A nanobody against the cyclin-dependent kinases regulatory subunit

The starting design is a 122-residue nanobody that sits across two helical stretches and the neighboring loops of its target, the cyclin-dependent kinases regulatory subunit from Protostomia. All structures and effects on binding described here are computed, and none has been tested by experiment.

Target sequence: MPHRIFYSDKYYDDKYEYRHVMLPKDLSKLVPKTHLMSETEWRSLGVQQSQGWVHYMIHEPEPHILLFRRPITTPPPKMDEDDDDDDK

Starting binder sequence: AVQLQASGGGFVQPGGSLRLSCAASGFTNPPTIRGWFRQAPGKEREFVSAIFLIIGNTYYADSVKGRFTISRDNSKNTVYLQMNSLRAEDTATYYCAAVFYSDDKGVPELYWGQGTQVTVSS

Structure prediction before any mutation:
């Protein structure tokens, strides 16, 4: 088990980009089991990623895996921030 | 060094009440989460309650919901666990925990305090 938070590469469907985030075992025991976390809540656990990510599904078999998605950002306007860059 | 000092344990009859305290010191950044876990002999440490300090939301294990209340006093860097309607199965060593954010890479760290014994017996 990693001692640090692990961030997966992004994956996509037609409408969303997705990412999963893996928490260390002890930290995962603090994940609420009854509702999806708000941004403030998952930031309190130490997850660092850009705005717009939504905890959209509870992965009950492996609660240390947090499932995130956000609408695909089209590249028009400004510098599209890579999520990895936003996280760092 | 970060220290979490739990206190307030003791002997109590079934149906009684106790209030645990957990004072935190030695941190450079404020904690983002404080919580309570417990461990009975021969069992794994189990979650009891947590408070997410920025948003203020509280969470409880099903086995204690409605009987236990977590609260905080930020001016004293202390969290409390009010335990009411105690039962024999609540007998355990109670540990407080906190999530602190490192100044460096921003890696979250979970810290544990020393335990305080709660014994519920006739």
């Amino acid at each position: 088990m990693p001692h640090r938070i692990f961030y997966s590469d992004k994956y996509y469907d037609d409408k969303y980009e997705y990412r999963h985030v893996m928490l260390p075992k002890d930290l995962s025991k603090l994940v609420p089991k009854t509702h999806l976390m708000s941004e403030t809540e998952w930031r309190s656990l130490g997850v660092q990623q850009s705005q717009g990510w939504v905890h959209y599904m509870i992965h009950e078999p492996e609660p240390h895996i947090l499932l995130f998605r956000r609408p695909i950002t089209t590249p028009p306007p400004k510098m599209d921030e890579d999520d990895d860059d936003d996280d760092k | 060094a970060v220290q979490l000092q739990a206190s307030g344990g003791g002997f109590v009859q079934p149906g009684g009440s106790l209030r645990l305290s957990c004072a935190a010191s030695g941190f450079t950044n404020p904690p983002t989460i404080r919580g309570w876990f417990r461990q009975a002999p021969g069992k794994e440490r189990e979650f009891v309650s947590a408070i997410f300090l920025i948003i203020g939301n509280t969470y409880y294990a099903d086995s204690v919901k409605g009987r236990f209340t977590i609260s905080r006093d930020n001016s004293k860097n202390t969290v409390y666990l009010q335990m009411n309607s105690l039962r024999a199965e609540d007998t355990a060593t109670y540990y407080c925990a906190a999530v602190f954010y490192s100044d460096d890479k921003g890696v979250p760290e979970l810290y544990w305090g020393q335990g305080t014994q709660v014994t519920v017996s006739s």

Residues are numbered sequentially along each chain, not by an antibody scheme. In the binder's CDR1, T32 hydrogen-bonds to the backbone of target S44, and I33 rests against target L30, S44 and L45. Framework residues F37 and F47 also cover target L30. In CDR2, F52 lies against target P32, E41 and S44, I54 and I55 meet target T40, and N57 and Y59 both hydrogen-bond to target E41. CDR3 brings V99 and P108 to target L27, and L110 to target D26. Each trial is made on the best design so far, called the working design, and compared with it.

Where F52H is made in trial 1, the binder's predicted affinity slips. The phenylalanine spans target P32, E41 and S44, whereas the histidine variant cannot be placed reliably. A smaller, more polar ring probably covers this patch less well, and F52 stays.

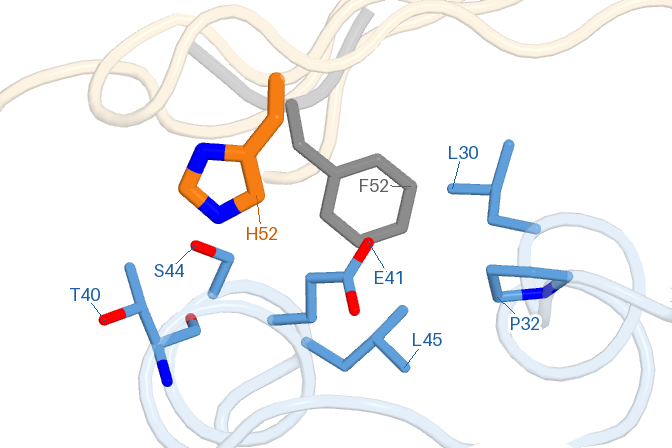
F52H laid onto the earlier design's pose, with the old side chain gray, the new one orange and target residues, including P32, E41 and S44, blue. The close-ups each come from a single predicted structure, whose polar contacts are dashed; the text goes by what most predictions agree on, which may be fewer bonds.

When N57S is introduced in trial 2, predicted binding is greatly improved. Serine keeps the hydrogen bond to target E41 with a shorter side chain. Nearby, binder Y59 leaves target H35 and E41 to lie against target L30 and hydrogen-bond to its backbone. The benefit may come from a better fit of the small donor, from the shift of the tyrosine, or both. N57S is carried forward.

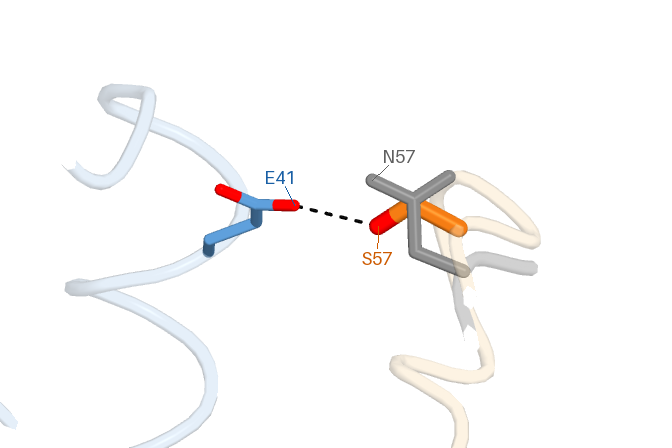
N57S beside target E41.

In trial 3, combining I33Y, Y101L and L110H in the binder is expected to lower affinity sharply. Beforehand, I33 meets target L30, S44 and L45, Y101 meets target G46, and L110 meets target D26. The variant has no dependable pose, and this trial alone cannot divide the loss among the substitutions. None is kept.

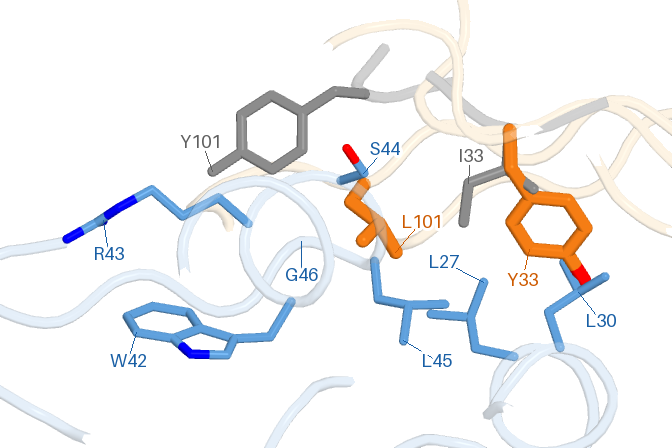
Y101L and I33Y laid onto the earlier pose, near target L30, S44, L45 and G46.

With the working design as the baseline, F52Y lowers modeled affinity in trial 4. The tyrosine still touches target E41 and S44 and adds a hydrogen bond to the backbone of target L30, but loses target P32. Binder Y59 gives up its own bond to that backbone and returns to target E41. The new hydroxyl seems to displace an existing interaction, so phenylalanine is retained.

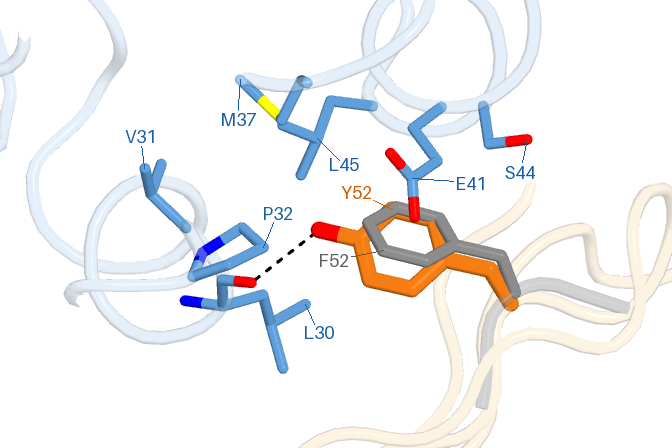
F52Y among target L30, P32, E41 and S44.

With F52Y, Y59L and L110R introduced in trial 5, computed affinity falls steeply. No trustworthy pose emerges. Besides repeating the unfavorable F52Y, the set removes the Y59 hydroxyl that bonds to the backbone of target L30. Arginine could in principle pair with target D26, but any such benefit fails to rescue the combination, which is dropped.

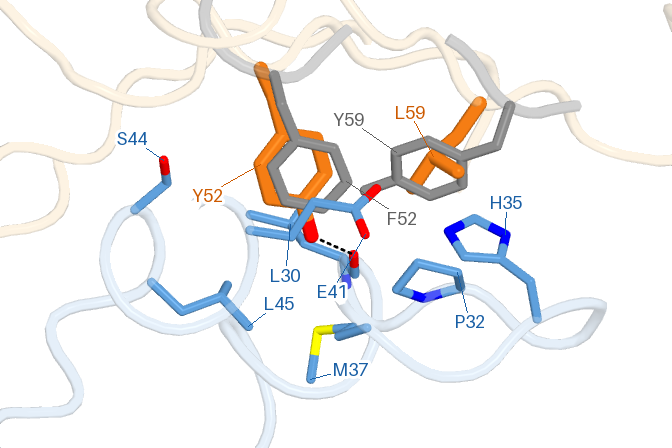
F52Y and Y59L near target L30, P32, H35 and E41.

The status of V107R, in trial 6, is that predicted affinity is retained. The valine has no consistent contact with the target. Arginine reaches target H3, while binder P108 loses a contact with target L45. The exchange brings no clear advantage, and the working design is unchanged.

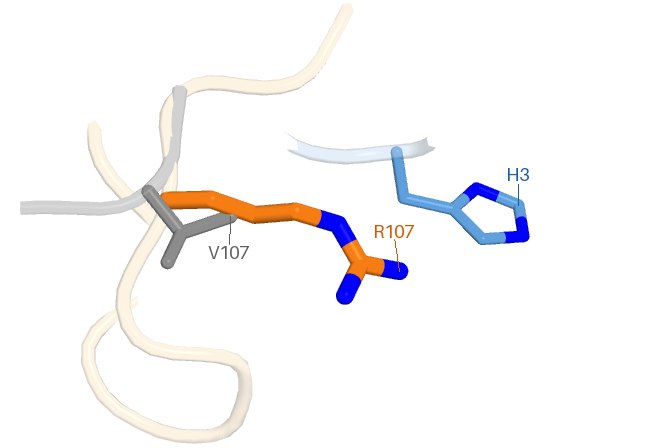
V107R beside target H3.

Where A50R, F52P and Y101F are made together in trial 7, modeled affinity drops a long way. Binder A50 only grazes target L30, so a long, charged arginine may not fit, and proline removes the aromatic ring that covers target P32, E41 and S44. Y101F, next to target G46, is chemically milder. With no reliable pose or isolated substitution, these explanations remain tentative. The set is discarded.

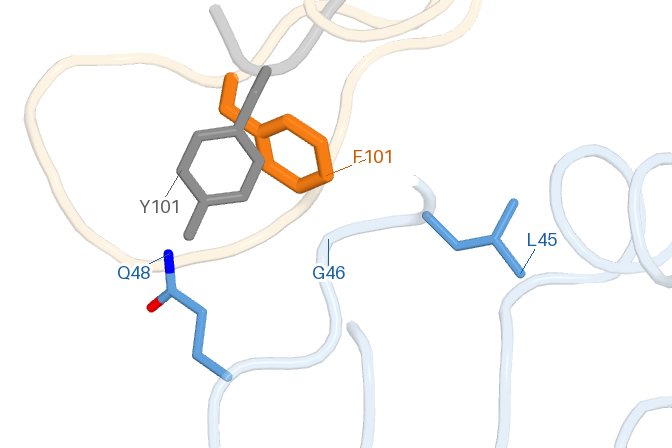
Y101F near target L45, G46 and Q48.

When F52Y, Y59R and V99I enter the working design in trial 8, predicted binding is severely weakened. Y59R replaces a ring lying on target L30 and P32 with a flexible, charged chain, V99I adds bulk against target L27, and F52Y is unfavorable alone. Any of them could contribute, and the variant's placement is too uncertain to say more. None is adopted.

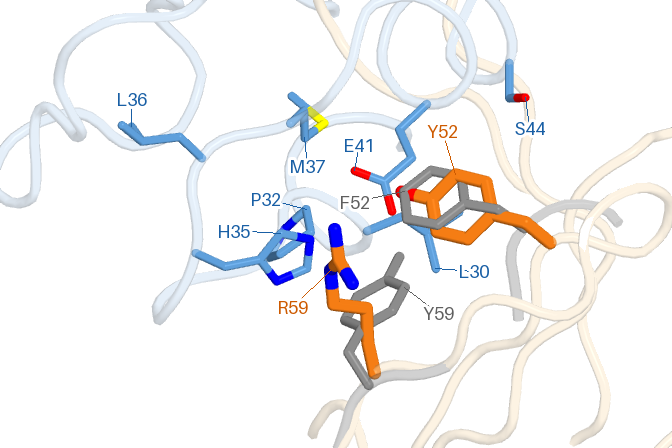
F52Y and Y59R laid onto the earlier pose, near target L30, P32, H35 and E41.

In trial 9, the combination of I55V, K105L and V107R is expected to raise affinity for the target. Binder position 55 shifts its contact from target T40 to E41, and binder F52 gains target M37. In CDR3, two previously unengaged positions reach the target: L105 brushes target R4, and R107 rests on target H3, though close to the like charge of R4. Binder P108 loses target L45. V107R alone was neutral, which suggests that the other substitutions matter, but neither is isolated. All three are carried forward.

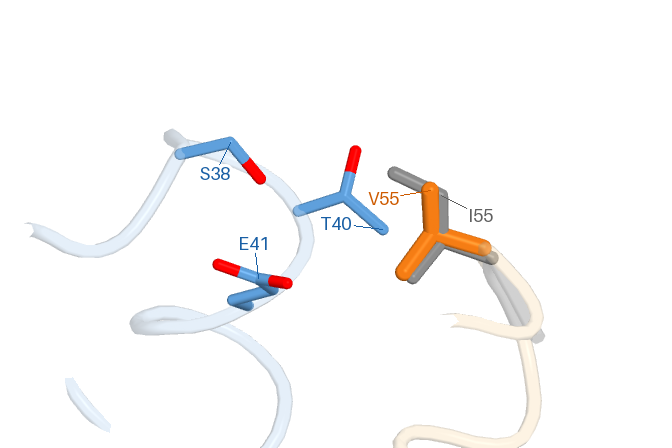
I55V near target S38, T40 and E41.

Against this new working design, I33T, Y59F and L110F greatly lower computed affinity in trial 10. Threonine brings a polar group to target L30 and L45, Y59F removes the hydrogen bond to the backbone of target L30, and L110F puts a larger ring beside target D26. Each is a plausible cost, but no dependable pose distinguishes them, and the set is left behind.

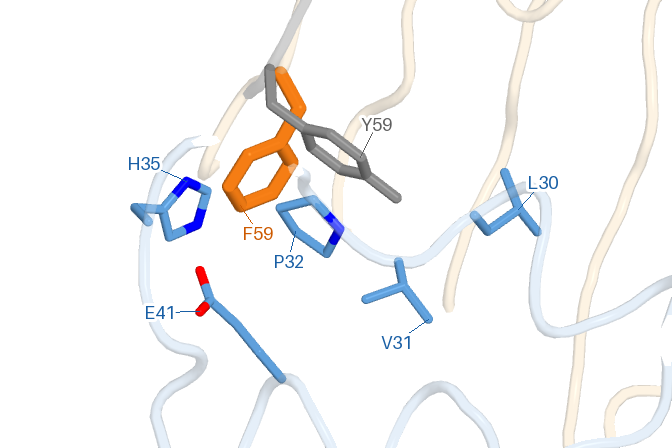
Y59F laid onto the earlier pose, near target L30, P32, H35 and E41.

With I33V introduced in trial 11, predicted affinity holds steady. Valine keeps target L30 and S44 but no longer reaches target L45, which binder F52 picks up. Binder Y59 moves its hydrogen bond from target L30 to E41. A slightly smaller aliphatic residue appears tolerable, perhaps because its neighbors compensate. The working design keeps I33.

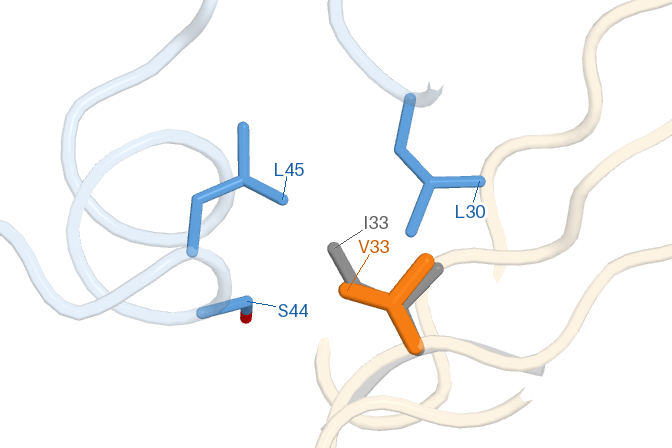
I33V among target L30, S44 and L45.

For I33Y, tested alone in trial 12, modeled affinity is much diminished. The variant cannot be positioned with confidence. Since isoleucine and valine both suit the space between target L30, S44 and L45, tyrosine is probably too bulky, and it is not kept. This substitution could by itself account for the loss in trial 3.

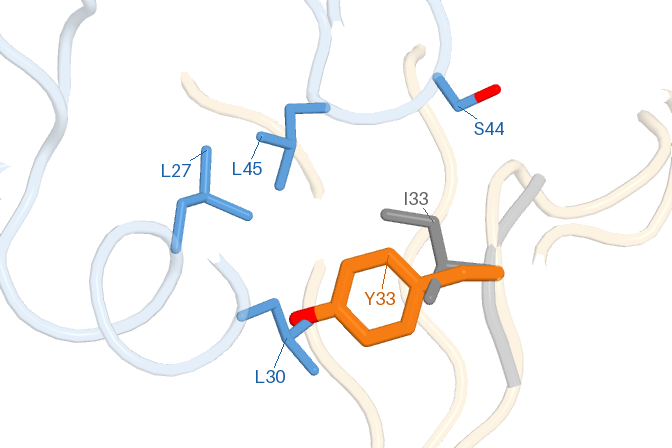
I33Y laid onto the earlier pose, among target L27, L30, S44 and L45.

Where R107W is made in trial 13, the binder's expected affinity is preserved. Tryptophan exchanges the contact with target H3 for one with target R4 and removes the close approach of two positive charges. That apparent relief makes little difference overall, so R107 stays.

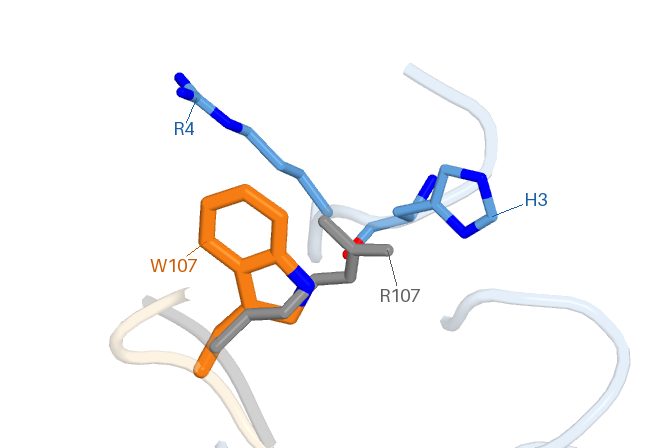
R107W beside target H3 and R4.

When T32H is introduced in trial 14, computed binding is greatly weakened. Histidine still touches target S44 but loses threonine's hydrogen bond to its backbone. Binder Y101 gains hydrogen bonds to the backbone of target R43 and G46, without making up the loss. The small hydroxyl side chain seems especially well matched to this spot, and threonine is retained.

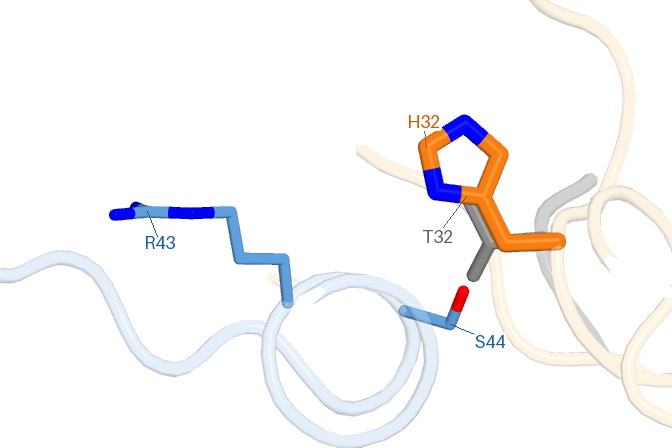
T32H beside target R43 and S44.

In trial 15, R107H in the binder is expected to leave affinity intact. Histidine gives up the contact with target H3 and forms no steady replacement. That this costs so little suggests position 107 bears little of the load. The working design is unchanged.

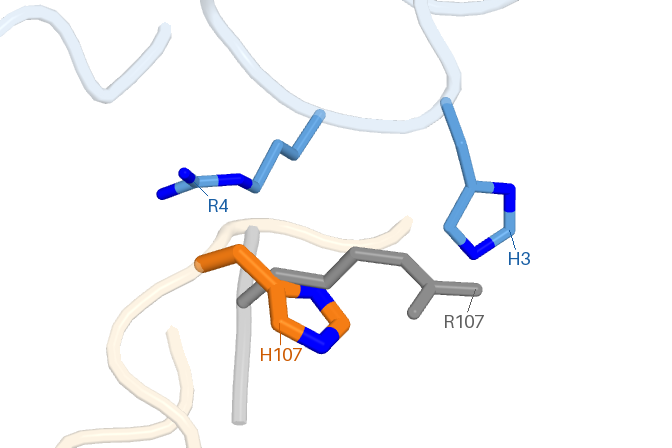
R107H near target H3 and R4.

Relative to the working design, L110H alone lowers predicted affinity sharply in trial 16. Leucine lies against target D26, and the histidine variant has no reliable pose. Although that partner is acidic, the position may need nonpolar packing against the helix; the contact alone does not explain so large a loss. L110 stays, and trial 3 now has a second likely cause.

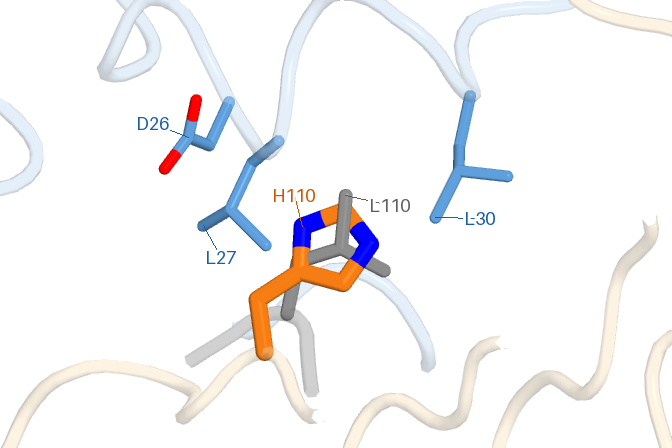
L110H laid onto the earlier pose, near target D26, L27 and L30.

With L105T introduced in trial 17, modeled affinity stays level. Leucine's glancing touch on target R4 disappears, and threonine makes no lasting contact. The gain in trial 9 therefore seems not to depend on leucine itself, although removing the original lysine may still matter. L105 remains.

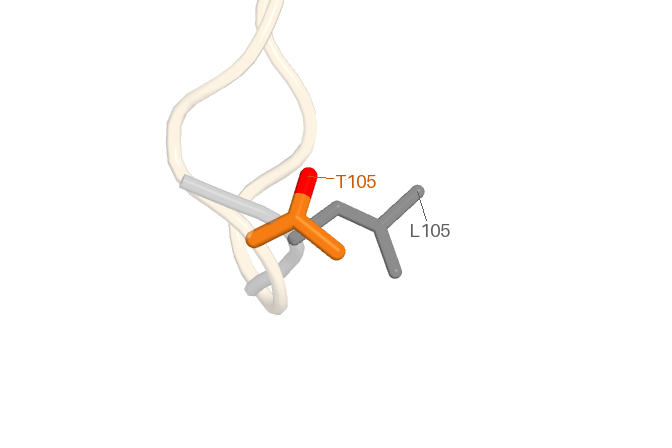
L105T, with no target residue close enough to be drawn.

The result for V99D, in trial 18, is a predicted affinity far below that of the working design. Valine makes a hydrophobic contact with target L27, and the aspartate variant cannot be placed dependably. Burying a negative charge against leucine would be costly and is the likely reason. V99 is kept.

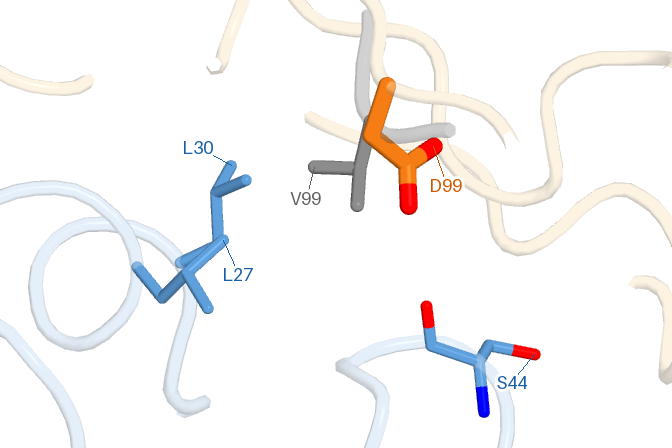
V99D laid onto the earlier pose, near target L27, L30 and S44.

Where R107Q, P108Y and L110F are made in trial 19, computed affinity falls heavily. The variant's pose is uncertain. Position 107 has tolerated varied side chains, so suspicion rests on the two new rings. Tyrosine replaces a compact, rigid proline against target L27 and G46, and phenylalanine adds bulk by target D26. Their effects are not separated, and the set is rejected.

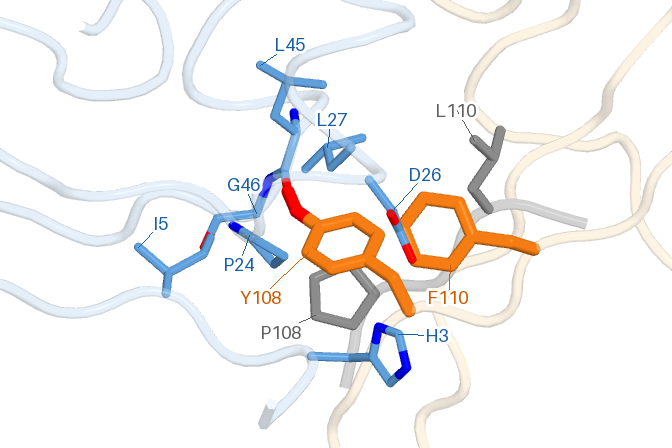
P108Y and L110F near target I5, D26, L27 and G46.

The best design overall is the one from trial 9, which carries I55V, N57S, K105L and V107R. It is predicted to bind far better than the start, and its interface is modeled with confidence, including a hydrogen bond from the backbone of binder G106 to target R4.

Final binder sequence: AVQLQASGGGFVQPGGSLRLSCAASGFTNPPTIRGWFRQAPGKEREFVSAIFLIVGSTYYADSVKGRFTISRDNSKNTVYLQMNSLRAEDTATYYCAAVFYSDDLGRPELYWGQGTQVTVSS

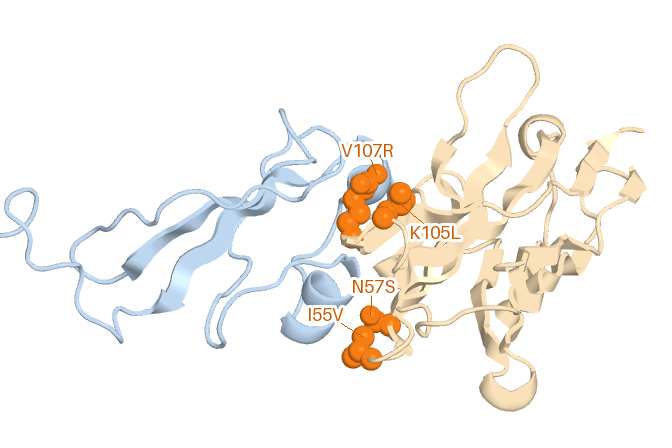
The whole final complex, with the target pale blue, the binder pale orange and the side chains that differ from the start as orange spheres.

The predictions favor a binder that covers target L27, L30 and L45 with closely fitting nonpolar side chains. On the binder, that means isoleucine or valine at 33 and valine at 99, flanked by leucine at 110 against target D26 and phenylalanine at 52 across target P32, E41 and S44. Binder Y59 and P108 are worth preserving too, though they are only ever replaced in combinations. Binder F37, F47 and I54 make contacts but are untested.

For polar contacts, the predictions favor small hydroxyl side chains: binder T32 at the backbone of target S44, and binder S57 at target E41. Valine at binder position 55 belongs to a favorable combination, while positions 105 and 107, near the target's N-terminus, accept varied chemistry with little predicted effect. The changes to avoid in the binder are a bulky ring at 33, a negative charge at 99, histidine at 32, 52 or 110, and tyrosine at 52, even when the substitution brings a new hydrogen bond.